# Nanobody variants against ribosomal protein bL21

The target is large ribosomal subunit protein bL21 from Pseudomonadota.

Target sequence: MFAVIETGGKQYRVHQDGVYKVEKLAGNIGDKVSFDQVLMLGGAENVTTVGAPFIKDASVEVEIVEQMKDKKVIVFKKQRRQHYRRKKGHRQQVTLVKVTNIHNK

Starting nanobody, with residues numbered sequentially along the chain: EVQLVESGGGVVQPGGSLRLSCAASGFAVGDNVMYWYRQAAGIERELIASIFLGGTTNYADSVKGRFTISRDNSENTMYLQMNSLRAEDTGLYYCVKVTVPESIWDEDNNVWGQGTLVTVSS

Backbone model:
Amino acid sequence: MFAVIETGGKQYRVHQDGVYKVEKLAGNIGDKVSFDQVLMLGGAENVTTVGAPFIKDASVEVEIVEQMKDKKVIVFKKQRRQHYRRKKGHRQQVTLVKVTNIHNK
Amino acid sequence: EVQLVESGGGVVQPGGSLRLSCAASGFAVGDNVMYWYRQAAGIERELIASIFLGGTTNYADSVKGRFTISRDNSENTMYLQMNSLRAEDTGLYYCVKVTVPESIWDEDNNVWGQGTLVTVSS
């Protein structure tokens, strides 16, 4: 069974016990967080449920397992003149979460 | 190319200990989230131990305090130290390389070992 959730303006396709990088969540390692903006549930006996926009009473529970910065992305612009500025390395703050439960009302 | 080979399973008496090994190839154990699962006959696979990128560990209540997950990055090997074994610990034990997707388009298929059998009986 999988769920599609929306958090931080992004969508995630998640499974039980899966590990995902999400936009930073407040909290400590070991904290439980519940996402109730579930767009889709699927994968059980060819049953797919789609919300309008969210599935009522569905939720996904996760555990915070790490608070980290993501991999740096450095973009070089090739220029004929030296007017470009080197983009500073930016590492987005992310939370690594483990899916502990997918609730299907 | 990515392979996981479990070893160290066997027959042990209640109260005994075993150390399972998971030798990895094709990837670095220290750069990946790794799990131990077990499966008793007729029962769903149970996630029993986890080790995450920063070294944080997580255990199922059924094994907490008795089992210890660890890794040795220089040997590219993950371990499960199992102490105070009970009959209910009998089952097939798998190590798993856990996928952490970079984007929603990426496959999130985990890689599983073949399993090593642990039998706890008198």
């Amino acid at each position: 069974m999988f769920a599609v959730i929306e958090t931080g303006g992004k969508q995630y396709r998640v499974h039980q016990d899966g590990v995902y990088k999400v936009e930073k969540l407040a909290g400590n390692i070991g904290d439980k967080v519940s996402f109730d903006q579930v767009l889709m549930l699927g994968g059980a006996e060819n049953v797919t449920t789609v919300g309008a926009p969210f599935i009522k009473d569905a939720s996904v529970e996760v555990e915070i397992v790490e608070q980290m910065k993501d991999k740096k992305v450095i973009v070089f612009k090739k220029q004929r003149r030296q007017h470009y500025r080197r983009k500073k390395g930016h590492r987005q703050q992310v939370t690594l979460v483990k899916v502990t439960n997918i609730h299907n009302k | 190319e990515v392979q996981l080979v479990e070893s160290g399973g066997g027959v042990v008496q209640p109260g005994g200990s075993l150390r399972l090994s998971c030798a990895a190839s094709g990837f670095a154990v220290g750069d990946n989230v790794m799990y131990w699962y077990r499966q008793a006959a007729g029962i769903e696979r149970e996630l029993i131990a986890s080790i995450f990128l920063g070294g944080t560990t997580n255990y199922a209540d059924s094994v907490k305090g008795r089992f210890t997950i660890s890794r040795d990055n220089s040997e590219n090997t993950m371990y499960l130290q199992m102490n105070s074994l009970r009959a209910e610990d009998t089952g097939l034990y798998y190590c798993v390389k856990v996928t952490v997707p970079e984007s929603i388009w990426d496959e999130d298929n985990n890689v599983w070992g073949q399993g090593t059998l642990v039998t706890v009986s008198s």

All structures and binding outcomes described here are computational predictions, and none has been measured.

## Val100Asp + Asp108Val

The starting nanobody is the first parent sequence, the design against which a candidate is judged. In its CDR3, Val100 packs against target Val19, Tyr20 and Lys21, and Asp108 hydrogen-bonds to target His15. With both swapped, the candidate is far less likely to bind, by the model. No reliable pose emerges, possibly because a carboxylate is costly to bury on a largely nonpolar patch.

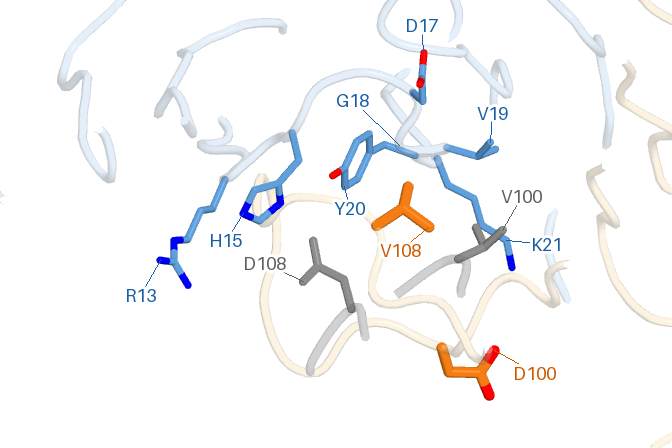
Val100Asp + Asp108Val laid onto the parent pose near target His15, Val19, Tyr20 and Lys21, with old side chains gray, new ones orange and target residues blue. Only one of the repeated predictions is pictured each time, with dashes for its possible hydrogen bonds; the text follows the consensus of the predictions, so the two can differ.

## Gly54Arg + Thr56Ile

In CDR2, the Gly54 backbone hydrogen-bonds to target Glu66, while Thr56 grazes target Ile29 and Val65. This candidate is expected to be a stronger binder and becomes the parent sequence. Arg54 keeps the backbone bond and also packs against Glu66, Ile56 rests on Ile29, and binder Ile104 gains contact with target Val4 and Arg13. Added packing probably helps, though neither swap is tested alone.

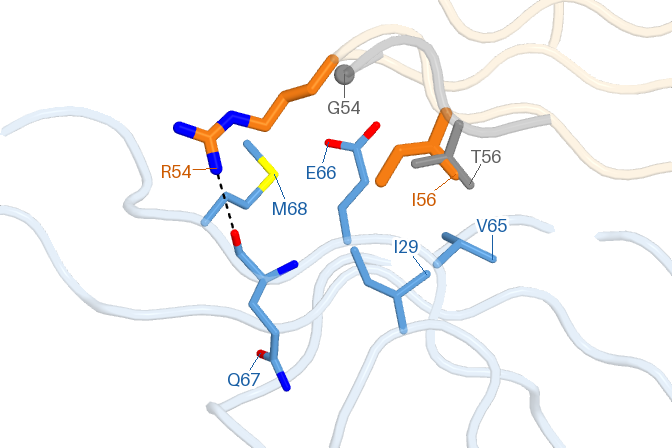
Gly54Arg + Thr56Ile with target Ile29, Val65 and Glu66.

## Phe52Tyr + Glu107Gln

Phe52 in CDR2 lies against target Val65 and Glu66, whereas Glu107 in CDR3 has no stable partner. By the model, the swaps leave binding about as likely as before, and they are not kept. Tyr52 covers the same residues, suggesting that either ring serves, and Gln107 only brushes target Arg13. Binder Asn58 loses its bond to target Lys98, and binder Ile104 leaves target Val4.

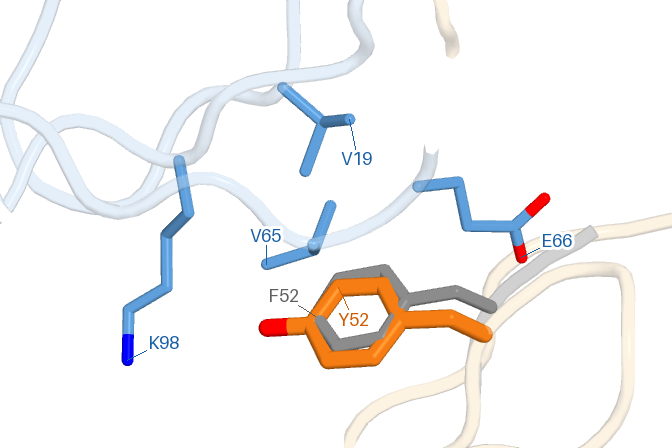
Phe52Tyr beside target Val19, Val65, Glu66 and Lys98.

## Tyr35His + Gly55Ala

Tyr35 in CDR1 packs against target Asp17 and hydrogen-bonds to its backbone, while Gly55 in CDR2 skims target Glu66. A much weaker binder is expected from this pair, so the parent sequence stands. The complex cannot be modelled with confidence. Histidine may be too short to reach the Asp17 backbone, or alanine may strain the CDR2 turn.

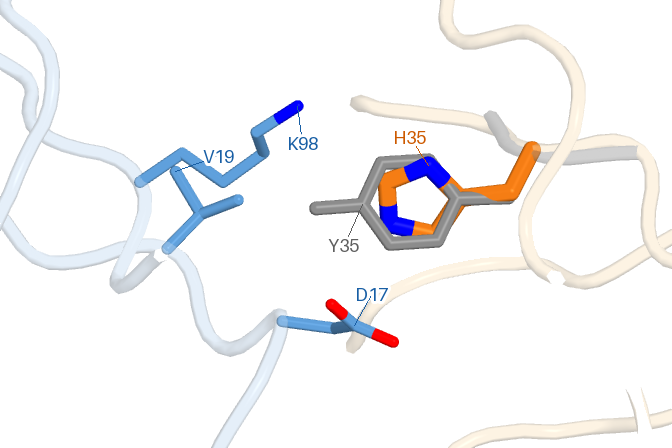
Tyr35His laid onto the parent pose near target Asp17, Val19 and Lys98.

## Ile56Thr + Val100Met

Binder Ile56, which contacts target Ile29, returns to threonine, and binder Val100, here against target Val19 and Tyr20, becomes methionine. The candidate is more likely to bind, by the model, and both swaps carry forward.

Thr56 now packs against target Glu66 and hydrogen-bonds to it through backbone and side chain. Met100 spans target Val19, Lys21 and Leu96. Binder Phe52 also reaches Leu96, and the backbones of binder Gly55 and Ile104 bond to target Glu66 and Arg13, respectively. Binder Glu102 loses both its salt bridge to target Lys21 and its unfavorable approach to target Asp70. Methionine's reach and the fuller bonding around Glu66 are plausible causes, but their shares cannot be separated.

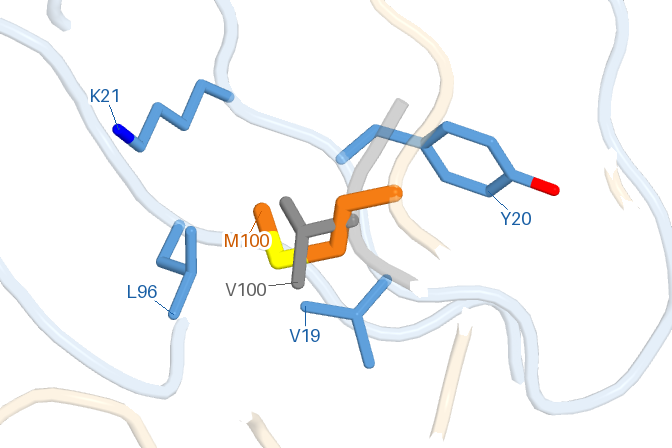
Val100Met among target Val19, Tyr20, Lys21 and Leu96.

## Tyr35Asn

This single swap replaces the CDR1 tyrosine that rests on target Asp17 and bonds to its backbone. By the model, binding becomes far less likely, and the swap is dropped. No dependable pose is found. The loss belongs to position 35 alone, and it suggests that a small polar amide cannot replace tyrosine's reach and packing surface.

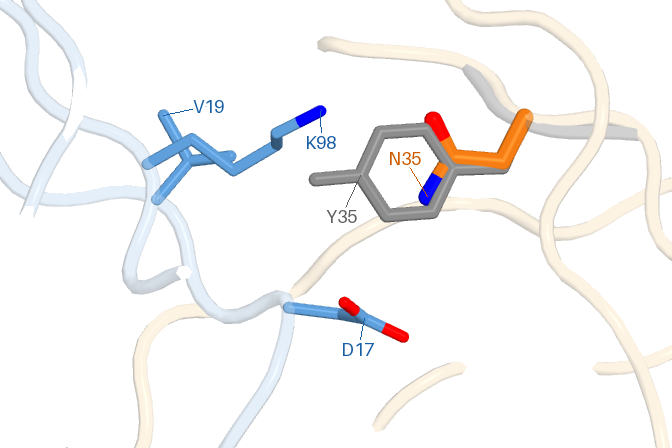
Tyr35Asn overlaid on the parent pose, with target Asp17, Val19 and Lys98.

## Ile104Gly

Ile104 in CDR3 packs against target Gln11 and Arg13, and its backbone bonds to Arg13. The glycine candidate is expected to be a much weaker binder and is set aside. Gly104 makes only glancing contact with target Gln11, Tyr12 and Arg13. Binder Trp105 settles against target Val4 and Arg13, but binder Asp106 loses its backbone bond to Arg13. Isoleucine probably both supplies packing and steadies the loop.

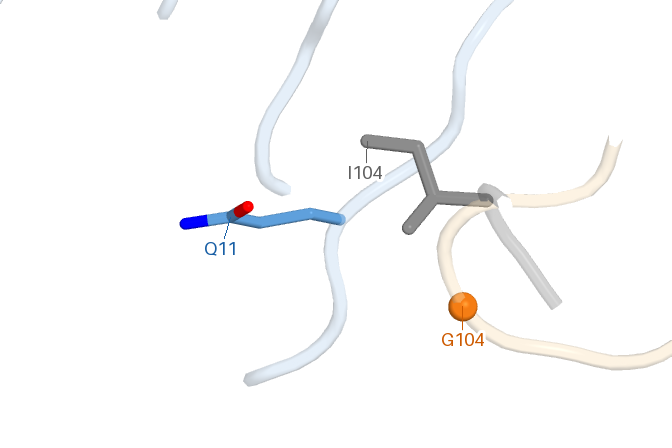
Ile104Gly near target Gln11, with the parent binder laid onto the new pose.

## Val33Ser + Asp108Leu

Val33 in CDR1 touches target Val19, and Asp108 in CDR3 hydrogen-bonds to target His15. Together the swaps make the nanobody far less likely to bind, by the model, and neither is retained. The candidate has no trustworthy pose. Serine would weaken a hydrophobic contact and leucine cannot form the side-chain hydrogen bond, so either could be responsible.

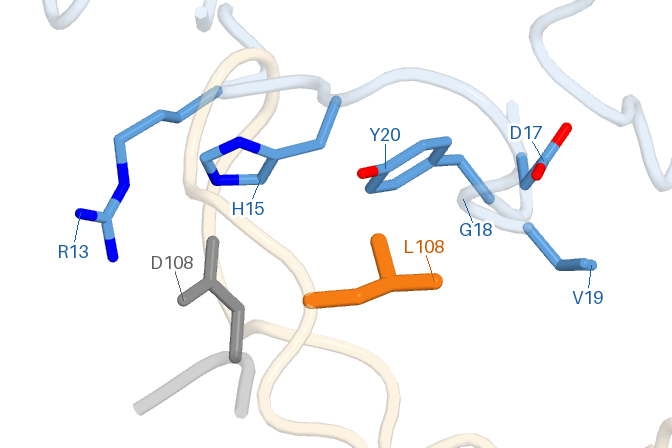
Asp108Leu laid onto the parent pose near target Arg13, His15 and Tyr20.

## Tyr35Val + Asn58Gly

Binder Tyr35 engages target Asp17, while framework Asn58 hydrogen-bonds to target Glu63 and Lys98. The expected result of shortening both is a much weaker binder, leaving the parent sequence unchanged. The model settles on no clear arrangement, perhaps because neither new residue offers a side-chain hydrogen bond.

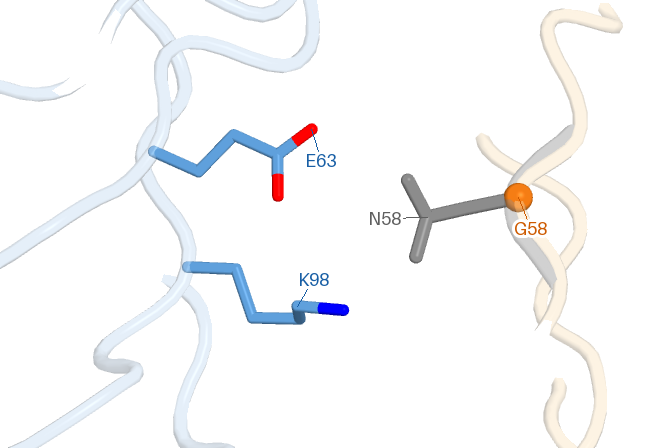
Asn58Gly overlaid on the parent pose beside target Glu63 and Lys98.

## Val98Trp + Met100Tyr

These CDR3 positions both contact target Val19, and Met100 extends to target Lys21 and Leu96. With aromatic residues at both, binding is far less likely, by the model, and the candidate is discarded. Its placement on the target is uncertain. The bulky rings may crowd a surface that accommodates compact valine and flexible methionine.

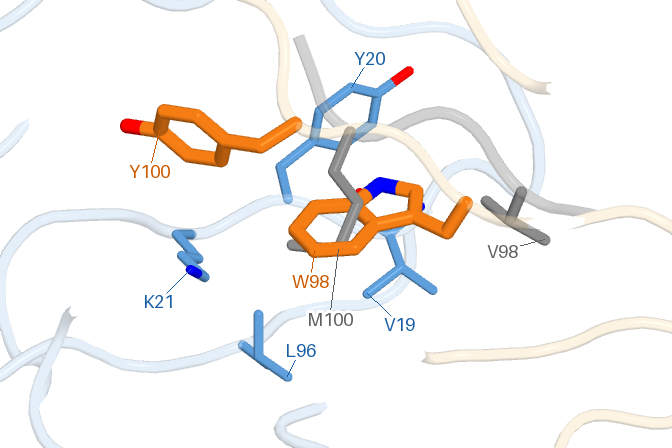
Val98Trp + Met100Tyr with target Val19, Tyr20, Lys21 and Leu96.

## Tyr35Phe + Gly55Ile

Binder Tyr35 bonds to the backbone of target Asp17, and the backbone of binder Gly55 bonds to target Glu66. This candidate is expected to be a far weaker binder and is not adopted. Phe35 packs against target Val19 instead of Asp17, Ile55 holds no lasting contact, and binder Glu102 approaches the like charge of target Asp70. Both the missing hydroxyl and a branched residue in the CDR2 turn may contribute.

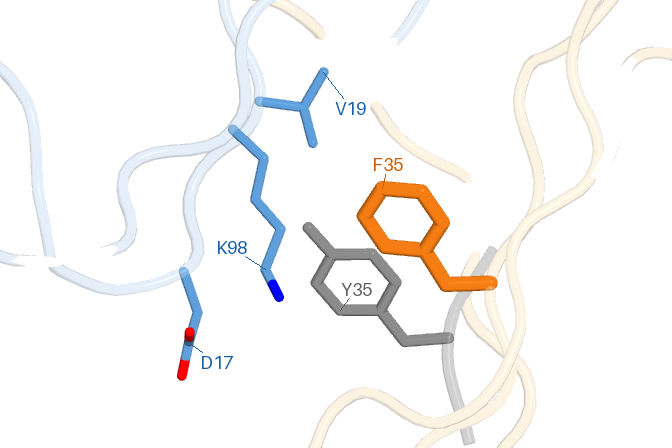
Tyr35Phe beside target Asp17, Val19 and Lys98.

## Val33Tyr + Asn58Tyr

Tyrosine replaces both binder Val33, which sits against target Val19, and binder Asn58, which bonds to target Glu63 and Lys98. The model rates this candidate much less likely to bind, so the parent sequence is kept. No convincing complex results. The large rings may not fit where the smaller side chains already meet the target.

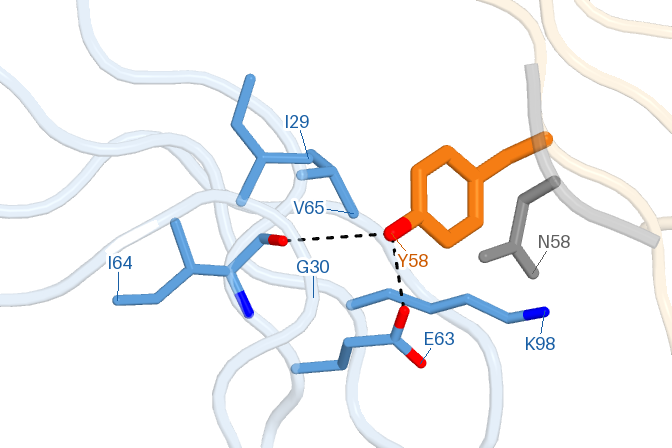
Asn58Tyr near target Ile29, Glu63, Val65 and Lys98.

## Arg54Leu

Arg54 in CDR2 packs against target Glu66, bonds to it through the binder backbone, and also hydrogen-bonds to the backbone of target Gln67. Leucine is expected to give a stronger binder, and it enters the parent sequence. Leu54 gives up the Gln67 bond but preserves the Glu66 interactions and adds packing against target Met68. The gain belongs to this swap alone, probably because leucine's nonpolar surface suits the methionine.

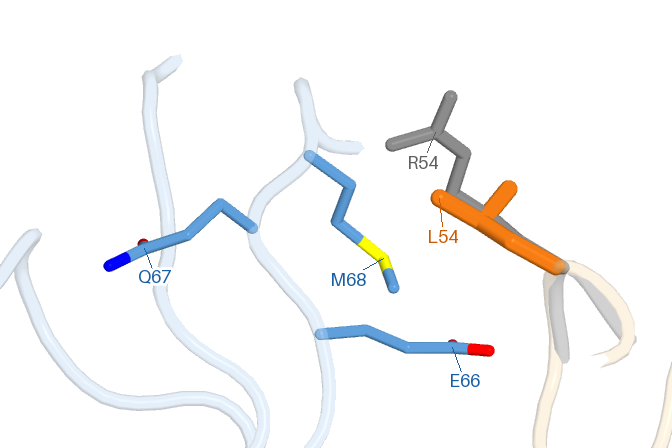
Arg54Leu with target Glu66, Gln67 and Met68.

## Tyr35Trp + Asp108Glu

Binder Tyr35 packs and bonds at target Asp17, while binder Asp108 now only brushes target Arg13 and His15. Enlarging both makes binding far less likely, by the model, and the pair is rejected. Trp35 still touches Asp17 but lacks the backbone bond. Glu108 bonds to target His15 and Tyr20 and packs against the latter, yet binder Tyr37 loses its bond to Asp17 and binder Met100 leaves target Lys21. Disruption around Asp17 may outweigh the new contacts.

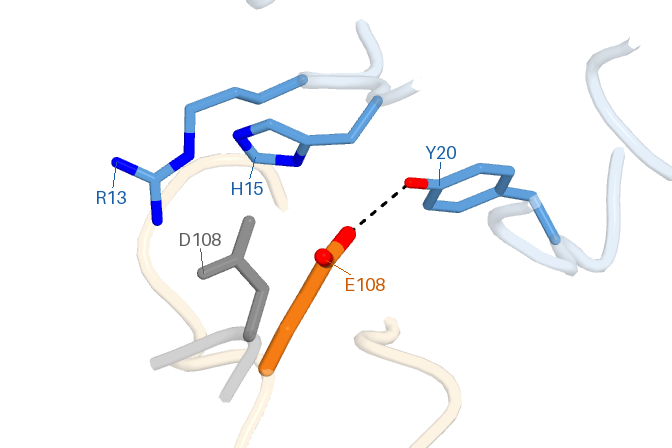
Asp108Glu beside target Arg13, His15 and Tyr20.

## Thr56Ser + Asp108Ile

Binder Thr56 packs against and hydrogen-bonds to target Glu66, and binder Asp108 lies at the fringe of target Arg13 and His15. A far weaker binder is expected, and neither swap carries forward. The nanobody adopts a different pose, in which Ser56 has no consistent contact and Ile108 packs against target Val19 and Leu96, pairing backbones with Val19. A looser hold on Glu66 or the new hydrophobic side chain could drive the shift.

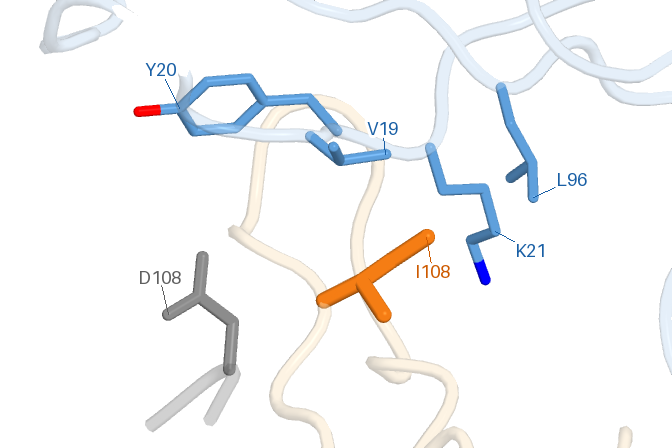
Asp108Ile near target Val19, Tyr20, Lys21 and Leu96, with the parent binder laid onto the new pose.

## Asn58Lys

In the current parent sequence, framework Asn58 hydrogen-bonds to target Lys98. The lysine candidate is about equally likely to bind, by the model, so asparagine stays. Lys58 packs against target Glu63 and forms a salt bridge with it. Exchanging one polar partner for another seems to bring little net benefit.

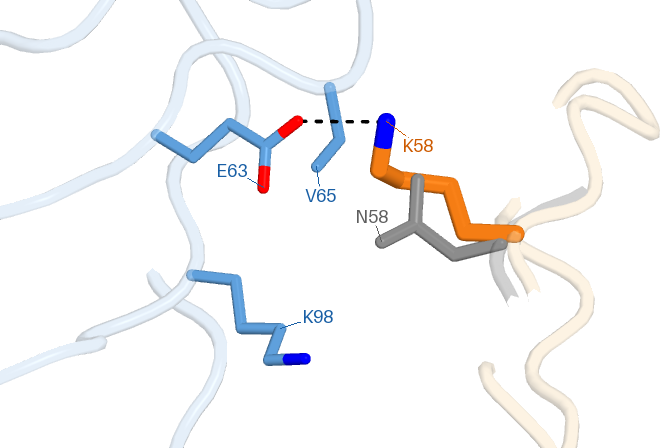
Asn58Lys with target Glu63, Val65 and Lys98.

## Leu54Gly

Binder Leu54 lies against target Glu66 and Met68, with its backbone bonded to Glu66. Restoring the original glycine is expected to yield a much weaker binder, and leucine remains. No pose is predicted with confidence. Lost packing and a more flexible loop are plausible causes, but the starting nanobody docks with glycine here, so the contacts do not fully explain the drop.

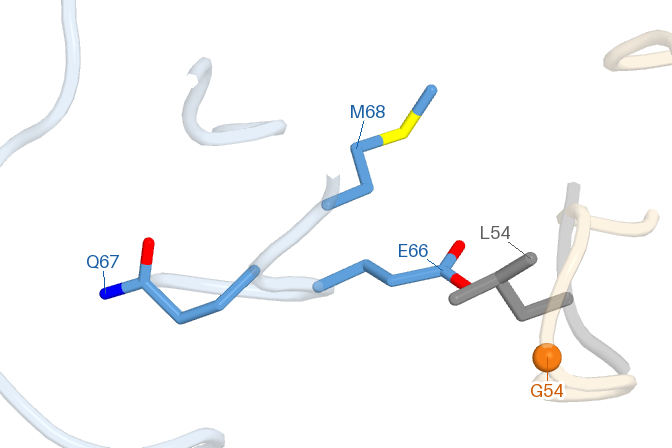
Leu54Gly beside target Glu66, Gln67 and Met68.

## Val33Leu + Thr56Trp

Binder Val33 contacts target Val19, and binder Thr56 holds target Glu66 through packing and hydrogen bonds. By the model, this candidate is much less likely to bind, and it is not taken further. Its binding geometry is unresolved. Tryptophan removes threonine's hydroxyl and may crowd CDR2, while leucine may be too long for its site.

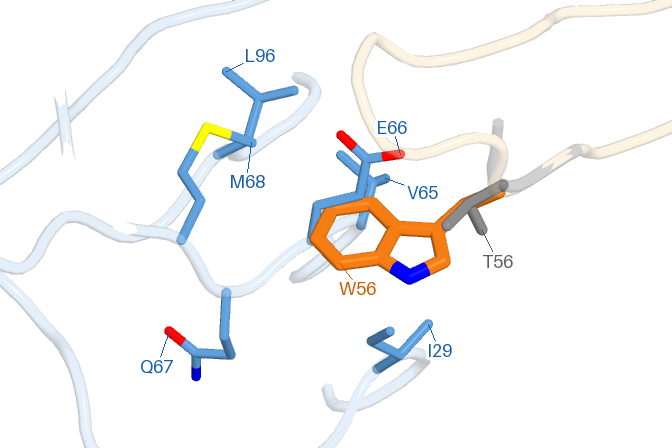
Thr56Trp laid onto the parent pose near target Ile29, Val65 and Glu66.

## Leu53Tyr + Asn58Asp

Leu53 in CDR2 packs against target Met68 and Leu96 and makes a backbone bond to target Glu66, while framework Asn58 bonds to target Lys98. The candidate is expected to be a much weaker binder, so the parent sequence holds.

Tyr53 retains leucine's contacts and adds target Lys21. Asp58 forms a salt bridge with Lys98 but sits near the negative charge of target Glu63. Binder Leu54 loses Met68, and binder Ile104 and Asp106 lose their backbone bonds to target Arg13. Charge repulsion, displacement by the larger ring, or both may be responsible.

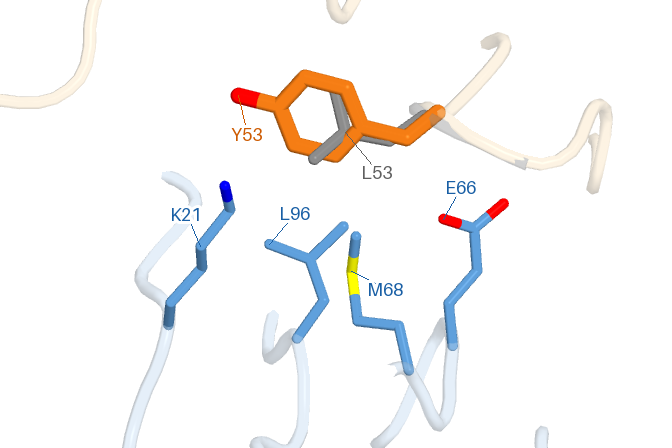
Leu53Tyr among target Lys21, Glu66, Met68 and Leu96.

## Gly54Leu + Val100Met and the target's preferences

The best design overall is the Arg54Leu candidate: EVQLVESGGGVVQPGGSLRLSCAASGFAVGDNVMYWYRQAAGIERELIASIFLLGTTNYADSVKGRFTISRDNSENTMYLQMNSLRAEDTGLYYCVKVTMPESIWDEDNNVWGQGTLVTVSS

It differs from the start only by Gly54Leu + Val100Met. It is expected to be a much stronger binder than the starting nanobody, and its interface is modelled with confidence.

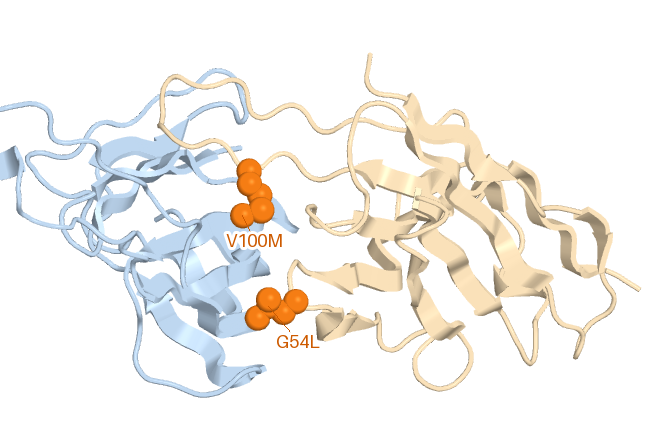
The whole final complex, with the target pale blue, the binder pale orange and the side chains of binder Leu54 and Met100 as orange spheres.

The predictions favor nonpolar side chains over target Val19, Tyr20, Met68 and Leu96. Binder Val33 and Val98 provide compact contacts, Leu53, Leu54, Met100 and Pro101 extend the coverage, and position 52 appears to accept phenylalanine or tyrosine. Binder Ile104 adds packing along target Gln11 to Arg13, where its backbone and that of binder Asp106 bond to Arg13.

The favored polar contacts center on target Asp17, held by binder Tyr35 and Tyr37 with Leu47 alongside, and on target Glu66, held by the backbone of binder residues 53 to 56 and the Thr56 hydroxyl. Binder position 58 tolerates asparagine or lysine.

The predictions argue most directly against replacing binder Tyr35 or reducing Leu54 or Ile104 to glycine. They also disfavor added bulk at binder positions 33, 53, 55 and 98, tryptophan or serine at 56, aspartate or tyrosine at 58 and 100, and replacement of Asp108, although that evidence comes only from paired swaps.